# Changes to a minibinder for a DUF1877 domain-containing protein

The target was a DUF1877 domain-containing protein from Actinomycetes.

Target sequence: MGLVMSFTRVTPEELERAVADPVWAGKLMDFLGALDSPDQPDGYLDKSWDGLQYLLDKAGVSVGLQEDGIPINEDNTFAGWRADAVKRASELLKATPFEDLAGYFDPTEMTEREVYPSFWDADDLEYLRGSYETLVEFFKVTAASKSGAIRSFG

Starting binder sequence: PPSISDKWDEAENATGRSPRTQMMIIFSKPLRRKLREDLEARQAAGIDDEETRAIEAAIVITSAVIAELEQ

Here is the predicted structure of the unmutated complex.
Amino acid sequence: MGLVMSFTRVTPEELERAVADPVWAGKLMDFLGALDSPDQPDGYLDKSWDGLQYLLDKAGVSVGLQEDGIPINEDNTFAGWRADAVKRASELLKATPFEDLAGYFDPTEMTEREVYPSFWDADDLEYLRGSYETLVEFFKVTAASKSGAIRSFG
Amino acid sequence: PPSISDKWDEAENATGRSPRTQMMIIFSKPLRRKLREDLEARQAAGIDDEETRAIEAAIVITSAVIAELEQ
């Protein structure tokens, strides 16, 4: 089973409580997942997160999908992004069309450098494009509502 | 035709590793990659200071951890 990254929009109040109380954070994420509200922006990145990170790093765009935010729990499967961090990331992503990233796509090098998942081929560029569009839209909508986000691994 | 994600699920399942072991490998490899890129940039700039040596040591440590996890 692969390791999937998702972002979930949360209110600033939900975020601060989740950061302070990891057990409650888990309950919140279960609740929001079960609610499955159509008003939740799509934050599902599937297995694309390290591929996107590789491209962002090559382009010098300082958005850390895995490393940014405030760790919530011990295994770092939840991290909290405060509204100001969401806004900064949204500005950086908005300024970076996928075409600026696509030139760095090199499936042989990405495989050799052990970018997750363990092997890449030419067809994976369009997989990354679609996931990047999801990522940019998630951060845009979430920043516009002055919300925070929880990054989860599953 | 299988989805792009399906090829990766199949490969990861074939390793036989526990989900916890696989998660630790997956978290460690991007960290080591970033350390290696930092080291490469310092080497290209001719920088060989205490921080560069610390990065080298961190690469050795993370490599040993990854090797043990992948046995």
């Amino acid at each position: 089973m692969g390791l999937v990254m998702s972002f979930t929009r949360v209110t600033p109040e939900e975020l601060e409580r989740a950061v302070a109380d990891p057990v409650w954070a888990g309950k919140l994420m279960d609740f929001l997942g079960a609610l499955d509200s159509p008003d939740q922006p799509d934050g599902y990145l599937d297995k694309s997160w390290d591929g996107l990170q590789y491209l962002l790093d090559k382009a010098g765009v300082s958005v850390g999908l895995q490393e940014d935010g405030i760790p919530i729990n011990e295994d770092n499967t939840f991290a909290g992004w405060r509204a100001d961090a969401v806004k900064r990331a949204s500005e950086l992503l908005k300024a970076t069309p996928f075409e600026d990233l696509a030139g760095y796509f090199d499936p042989t090098e990405m495989t050799e450098r052990e970018v997750y998942p363990s092997f890449w081929d030419a067809d994976d560029l369009e997989y990354l494009r679609g996931s990047y569009e999801t990522l940019v839209e998630f951060f845009k909508v979430t920043a516009a509502s002055k919300s925070g986000a929880i990054r989860s691994f599953g | 035709p299988p989805s792009i994600s399906d090829k990766w699920d199949e490969a990861e399942n074939a390793t036989g590793r526990s989900p916890r072991t696989q998660m630790m490998i997956i978290f460690s490899k991007p960290l080591r990659r970033k350390l290696r890129e930092d080291l490469e940039a310092r080497q290209a700039a001719g920088i060989d200071d205490e921080e560069t040596r610390a990065i080298e040591a961190a690469i050795v440590i993370t490599s040993a951890v990854i090797a043990e996890l992948e046995q």

All structures and outcomes came from computational prediction, and none was measured.

Candidate 1. With the changes N13->D and R33->F in the binder, predicted binding fell sharply. In the parent, here the starting design, N13 on the first helix hydrogen-bonded to the backbone of target M1. R33, on the second helix, formed a salt bridge with target D50 and lay against target R113 and V115. The candidate could not be placed reliably on the target. Phenylalanine cannot form a salt bridge, and aspartate lacks asparagine's hydrogen-bond donor, so either change could have contributed. Neither was kept.

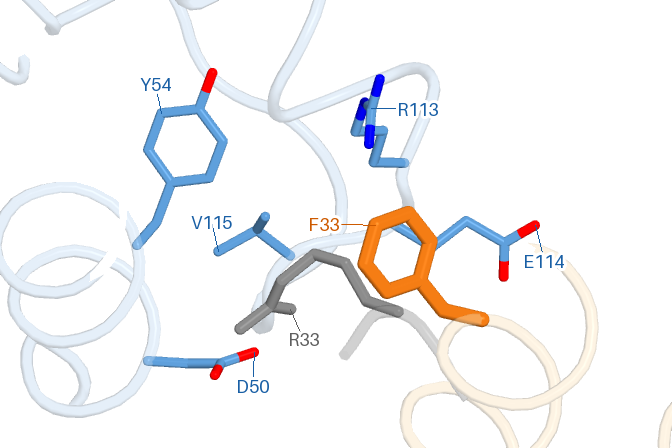
R33->F beside target D50, R113 and V115, with the old side chain in gray, the new one in orange and target residues in blue. Throughout, dashed lines are the polar contacts of just the one model drawn; only those that persist from model to model count as bonds in the text.

Candidate 2. Predicted affinity after E12->D and R33->Y stood far below that of the parent. Binder E12, on the first helix, had hydrogen-bonded to target Y116 and the backbone of target G2. No dependable model of the new complex emerged. A second loss with an aromatic ring at binder position 33 suggested that the bridge to target D50 mattered, although neither candidate isolated it. The parent was retained.

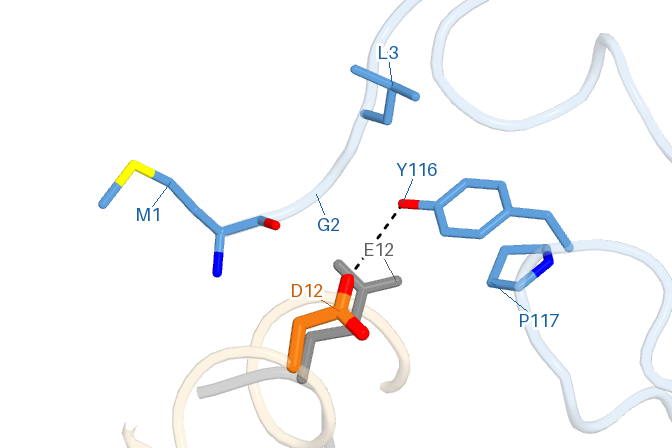
E12->D near target M1, G2 and Y116.

Candidate 3. The variant carrying K7->R and A11->G was predicted to bind about as well as the parent. On the binder's first helix, R7 preserved lysine's salt bridges to target D124 and D121, and exchanged packing against target F119 for a hydrogen bond to its backbone. G11 gave up alanine's contact with that same residue, while binder R20 gained a bridge to target D75. Either positive side chain appeared to suit the acidic pair, and the changes were not carried forward.

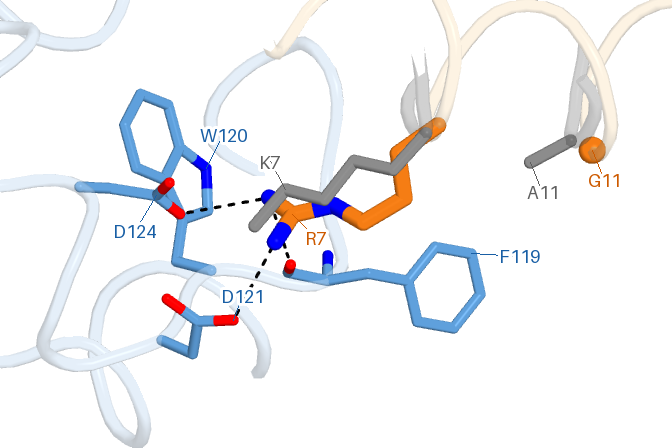
K7->R and A11->G with target F119, D121 and D124.

Candidate 4. Following A11->K and K29->L, the binder was expected to hold the target much less tightly. Binder A11 had rested against target F119, and K29, on the second helix, had paired with target E114. The new arrangement was too uncertain to interpret. A long, charged side chain may have fitted poorly beside the aromatic ring, and leucine could not replace the salt bridge. Both changes were discarded.

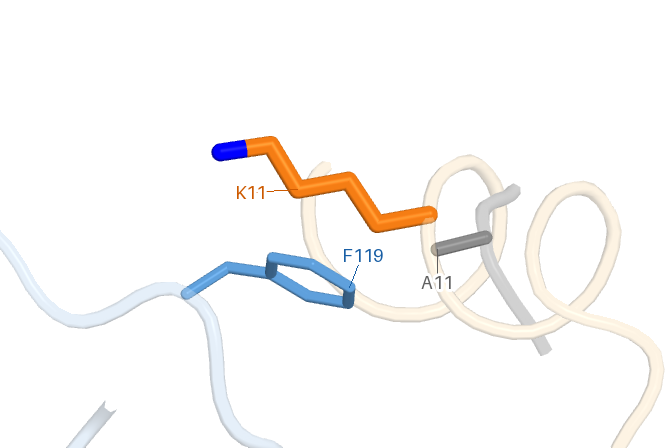
A11->K beside target F119.

Candidate 5. E12->D and K34->R together made a far tighter binder in the prediction. On the second helix, K34 had only grazed target E67, whereas R34 lay along target Q53 and formed salt bridges with target D57 and E67. Arginine's broad charged group plausibly suited the space between these acids. The shorter binder D12 lost the bond to target G2, but kept the one to target Y116 and packed against target M1. Binder F27 also gained packing with target Q66 and N76, as did binder L31 with Q66. The result suggested that R33->Y had been the main liability in candidate 2. This candidate became the parent.

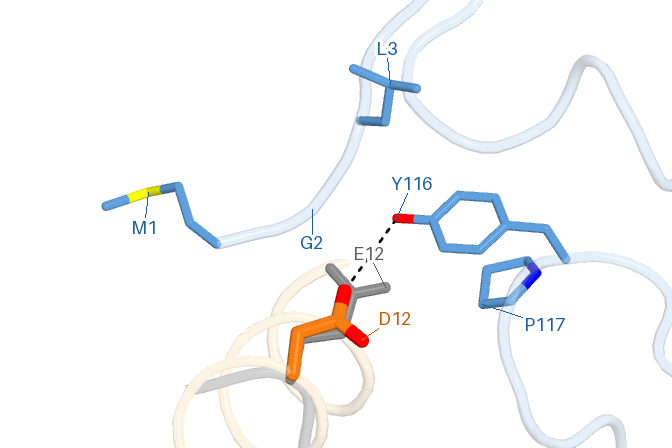
E12->D with target M1, G2 and Y116.

Candidate 6. With I4->V and R34->K in place, modelled binding weakened. In the binder's opening loop, the smaller V4 still touched target Y127 but no longer reached target D124. K34 retained the bridge to target D57 without arginine's contacts to target Q53 and E67, and the packing recently gained by binder F27 and L31 disappeared. This supported a role for R34 in the previous gain, although valine may have shared the cost. The parent stayed unchanged.

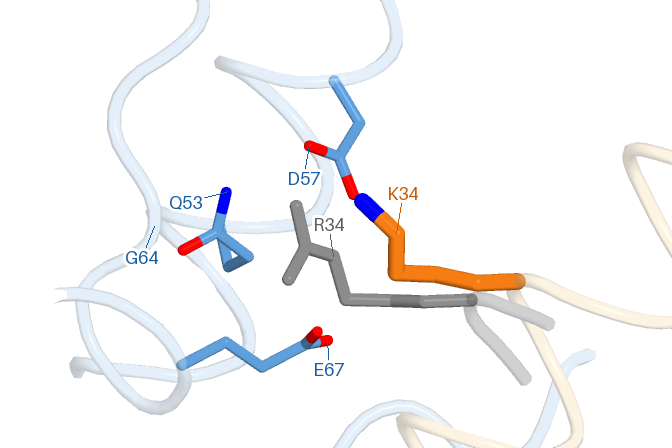
R34->K among target Q53, D57 and E67.

Candidate 7. Computed affinity after I4->Y and E40->Y was lower than the parent's. Binder Y4 packed against target Y127 and hydrogen-bonded to target D124. On the second helix, however, E40 had formed a salt bridge with target R113, and Y40 found no lasting partner. Packing was also lost between binder K7 and target F119, and between binder R33 and target R113. The new hydrogen bond apparently did not offset these losses, and the pair was dropped.

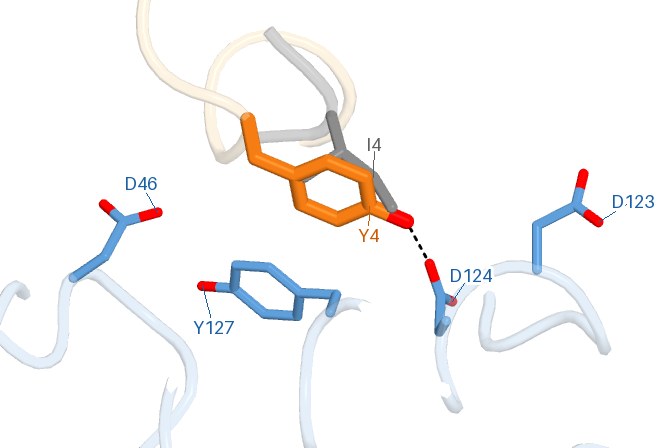
I4->Y beside target D124 and Y127.

Candidate 8. The variant with L31->Q and R33->L was predicted to bind far worse and was set aside. Binder L31 had packed against target Q66 and E67, next to the patch engaged by binder R34. The new contacts could not be established. Leucine at position 33 offered hydrocarbon surface but no charge for target D50, consistent with the earlier aromatic replacements, though the polar Q31 may also have done harm.

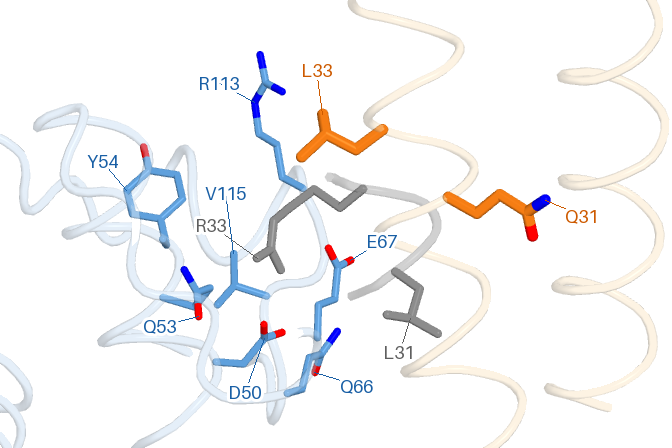
R33->L and L31->Q with target D50, Q66, E67 and R113.

Candidate 9. Following D9->P and E37->A, expected binding was much weaker, and the parent remained. Binder D9 had formed a salt bridge with target K47, while binder E37 sat near the like charge of target D57. The candidate had no trustworthy placement. Proline removes both the charge and a backbone hydrogen-bond donor, so it may have disturbed the first helix enough to outweigh any relief of repulsion.

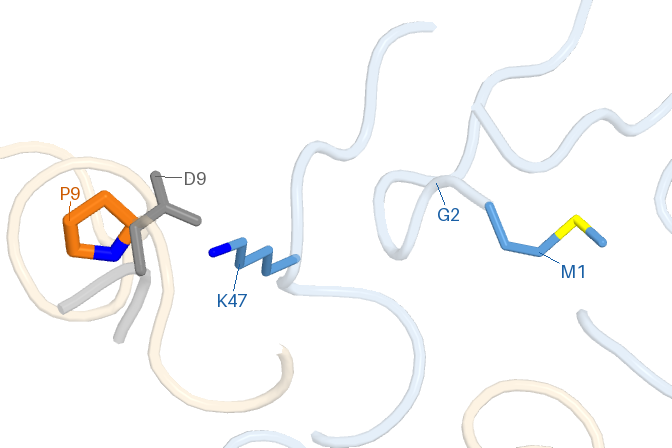
D9->P near target G2 and K47.

Candidate 10. E37->A and E40->R were predicted to make a looser binder than the parent. A37 removed the negative charge near target D57 and made no persistent contact. R40 replaced an attraction to target R113 with two neighbouring positive charges. That reversal was the likelier cause, although the effect of A37 alone remained unknown. Neither change was adopted.

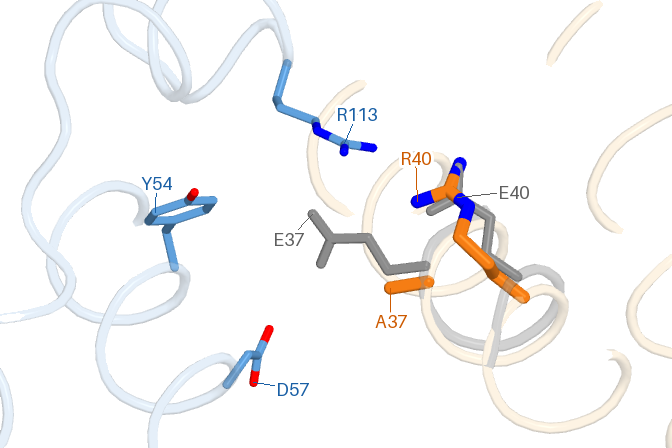
E40->R and E37->A with target D57 and R113.

Candidate 11. With W8->F and N13->V in place, predicted binding declined. On the first helix, W8 had nestled among target K47, P117, F119, W120, D124 and Y127, and hydrogen-bonded to the F119 backbone. F8, smaller and lacking the ring NH, retained only target K47, P117 and W120. Binder V13 merely brushed target M1, where asparagine had made a hydrogen bond. Binder K7 switched from packing on target F119 to bonding with its backbone, apparently too little compensation. The parent was kept.

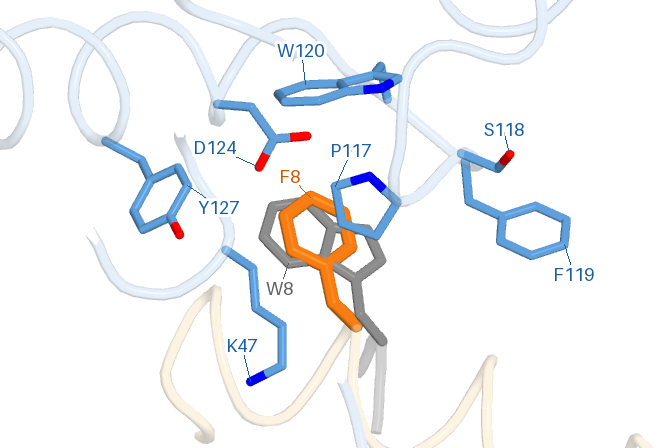
W8->F among target K47, P117, F119, W120 and Y127.

Candidate 12. Modelled affinity after I4->A and E40->L stood below the parent's. Binder A4 scarcely reached target D124 and lost the contact with target Y127. L40 could not pair with target R113, and binder R33 also stopped packing there. Each change removed an interaction, so the loss could not be assigned to one, and both were left behind.

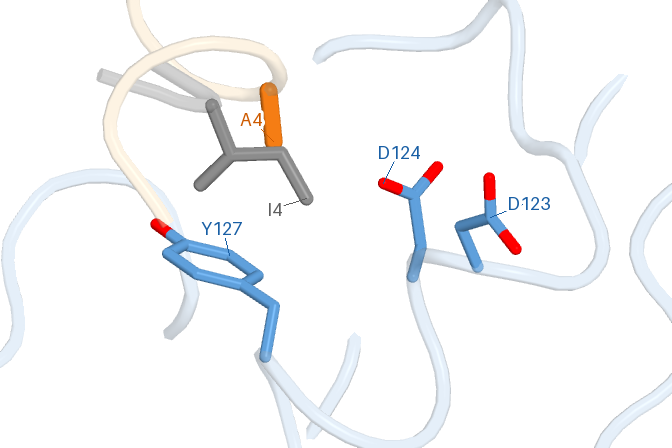
I4->A near target D124 and Y127.

Candidate 13. The variant with I4->P and F27->M was predicted to bind better. Binder P4 kept the contact with target Y127 but not with target D124. On the second helix, M27 preserved phenylalanine's packing against target L3, N76 and F153, and its backbone hydrogen bond to target Q66, while losing the packing on Q66. The contacts therefore did not explain the gain. Proline may have steadied the loop ahead of the first helix, or flexible methionine may have fitted the hydrophobic patch more comfortably. This candidate became the parent, retaining D12 and R34.

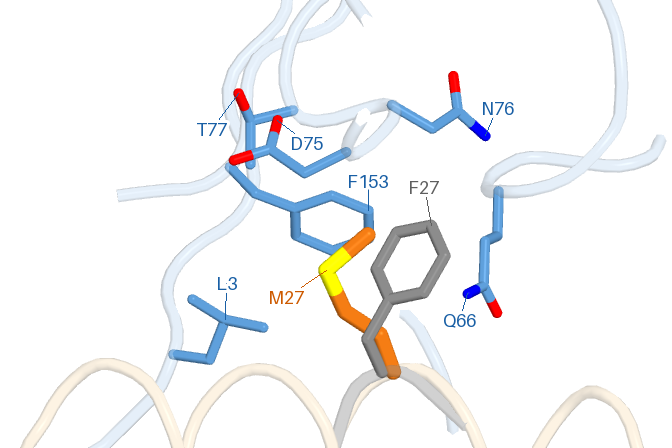
F27->M with target L3, Q66, N76 and F153.

Candidate 14. Following A11->L and P30->V, the binder was expected to bind less tightly. L11 packed against target F119, which alanine only skimmed in this parent. Binder P30 had rested on target W49 and D50, but V30 touched only W49. Binder D12 traded its hydrogen bond to target Y116 for one to the backbone of target G2. Binder M27 lost its contacts with target Q66 and N76, while binder R34 gained a bond to Q66. These scattered shifts suggested that the helices sat less favorably, and the changes were rejected.

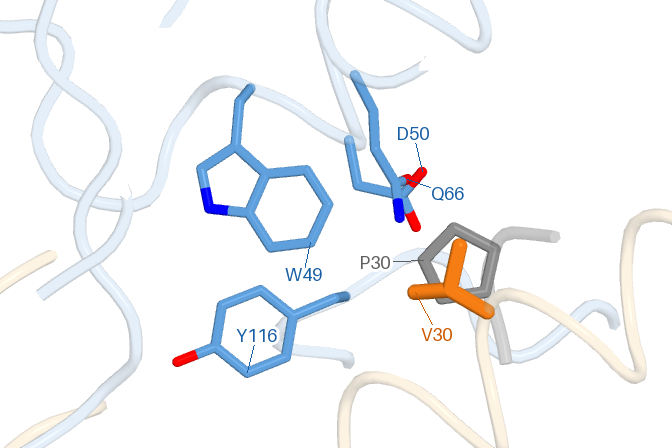
P30->V beside target W49 and D50.

Candidate 15. W8->Q and M23->R made a much looser binder in the model. Q8 touched target Y116, P117 and F119 and bonded to the backbone of target S118, but lost tryptophan's packing with target K47, W120, D124 and Y127. On the second helix, R23 kept methionine's contact with target L3 but not with target T77. The links from binder K7 to target D124 and from binder D12 to target Y116 also broke. As in candidate 11, a smaller residue probably filled the tryptophan site poorly, though a charge beside target L3 may have added to the loss. The parent stood.

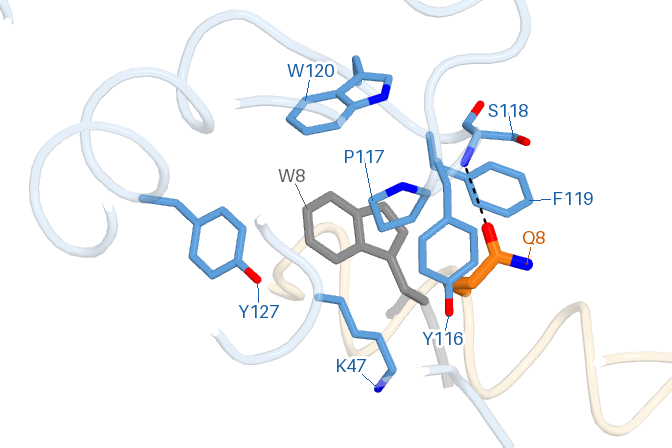
W8->Q among target K47, S118, F119, W120 and Y127.

Candidate 16. With I26->P and E40->Q in place, computed binding dropped steeply. Binder I26 had packed against the hydrophobic target residues L3, W49 and Y116. No reliable complex was obtained, but proline plausibly reduced that packing and distorted the second helix, while neutral Q40 could not form the salt bridge to target R113. Neither change was kept.

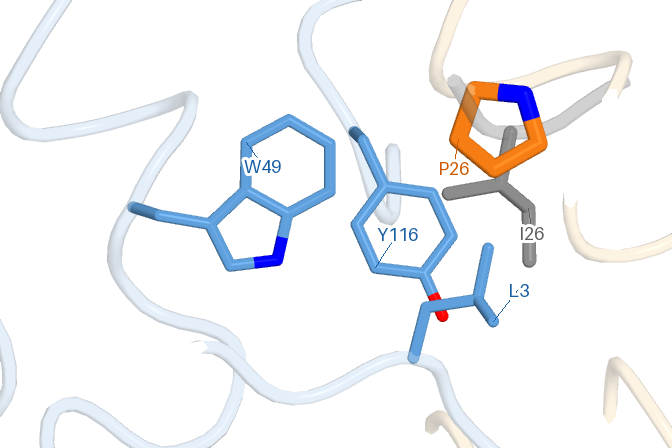
I26->P with target L3, W49 and Y116.

Candidate 17. Predicted affinity after L31->N and E40->I lay far below the parent's, and the candidate's position on the target was unresolved. Polar N31 may have supplied less of leucine's packing against target Q66 and E67, echoing candidate 8, and I40 offered no charge to target R113. The pair was discarded.

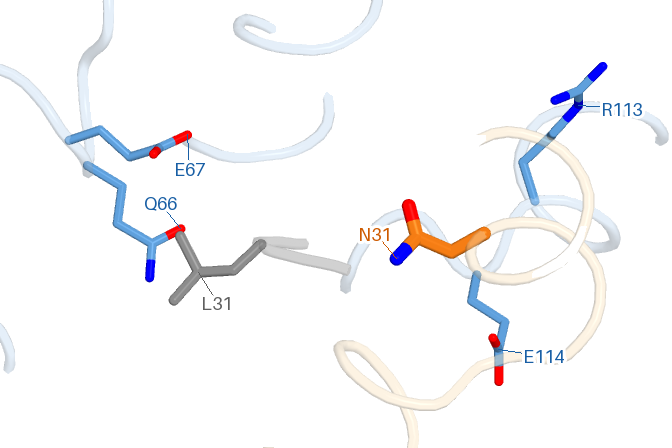
L31->N near target Q66 and E67, with the candidate superimposed on the parent's pose.

The best design was candidate 13, which carried I4->P, E12->D, F27->M and K34->R. It was predicted to bind far better than the starting design, and its interface was modelled with confidence.

Final binder sequence: PPSPSDKWDEADNATGRSPRTQMMIIMSKPLRRRLREDLEARQAAGIDDEETRAIEAAIVITSAVIAELEQ

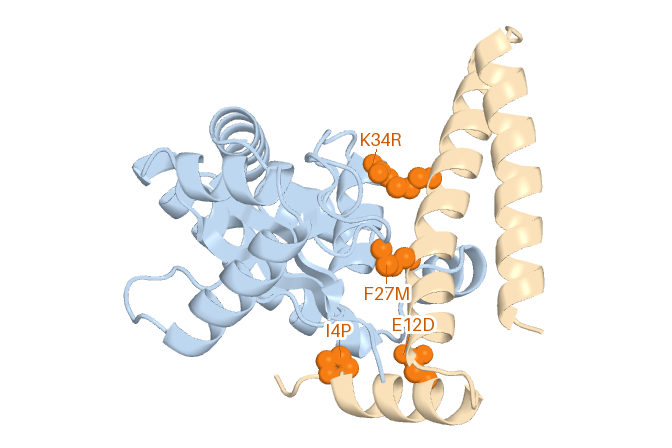
The final complex, with the target in pale blue, the binder in pale orange and the side chains that differ from the start as orange spheres.

Because changes came in pairs, the preferences at single positions remained inferences. On the binder's first helix, the predictions favored tryptophan at position 8, filling the largely aromatic site around target F119, W120 and Y127. Around it they favored lysine or arginine at 7 for target D121 and D124, an acid at 9 for target K47, a small residue at 11, and hydrogen bonding from D12 and N13. Proline suited position 4 in the preceding loop.

On the second helix, the predictions favored nonpolar M23, I26, M27 and P30 over the patch formed by target L3, W49 and F153, with binder L31 against target Q66 and E67. Complementary charges surrounded this core: binder R33 for target D50, binder R34 for target D57 and E67, binder K29, R32 and R36 for target E114, and binder E40 for target R113. The binder changes to avoid, on this evidence, were shrinking W8, removing the charge of R33 or E40, making L31 polar, and introducing proline at helical positions 9 or 26.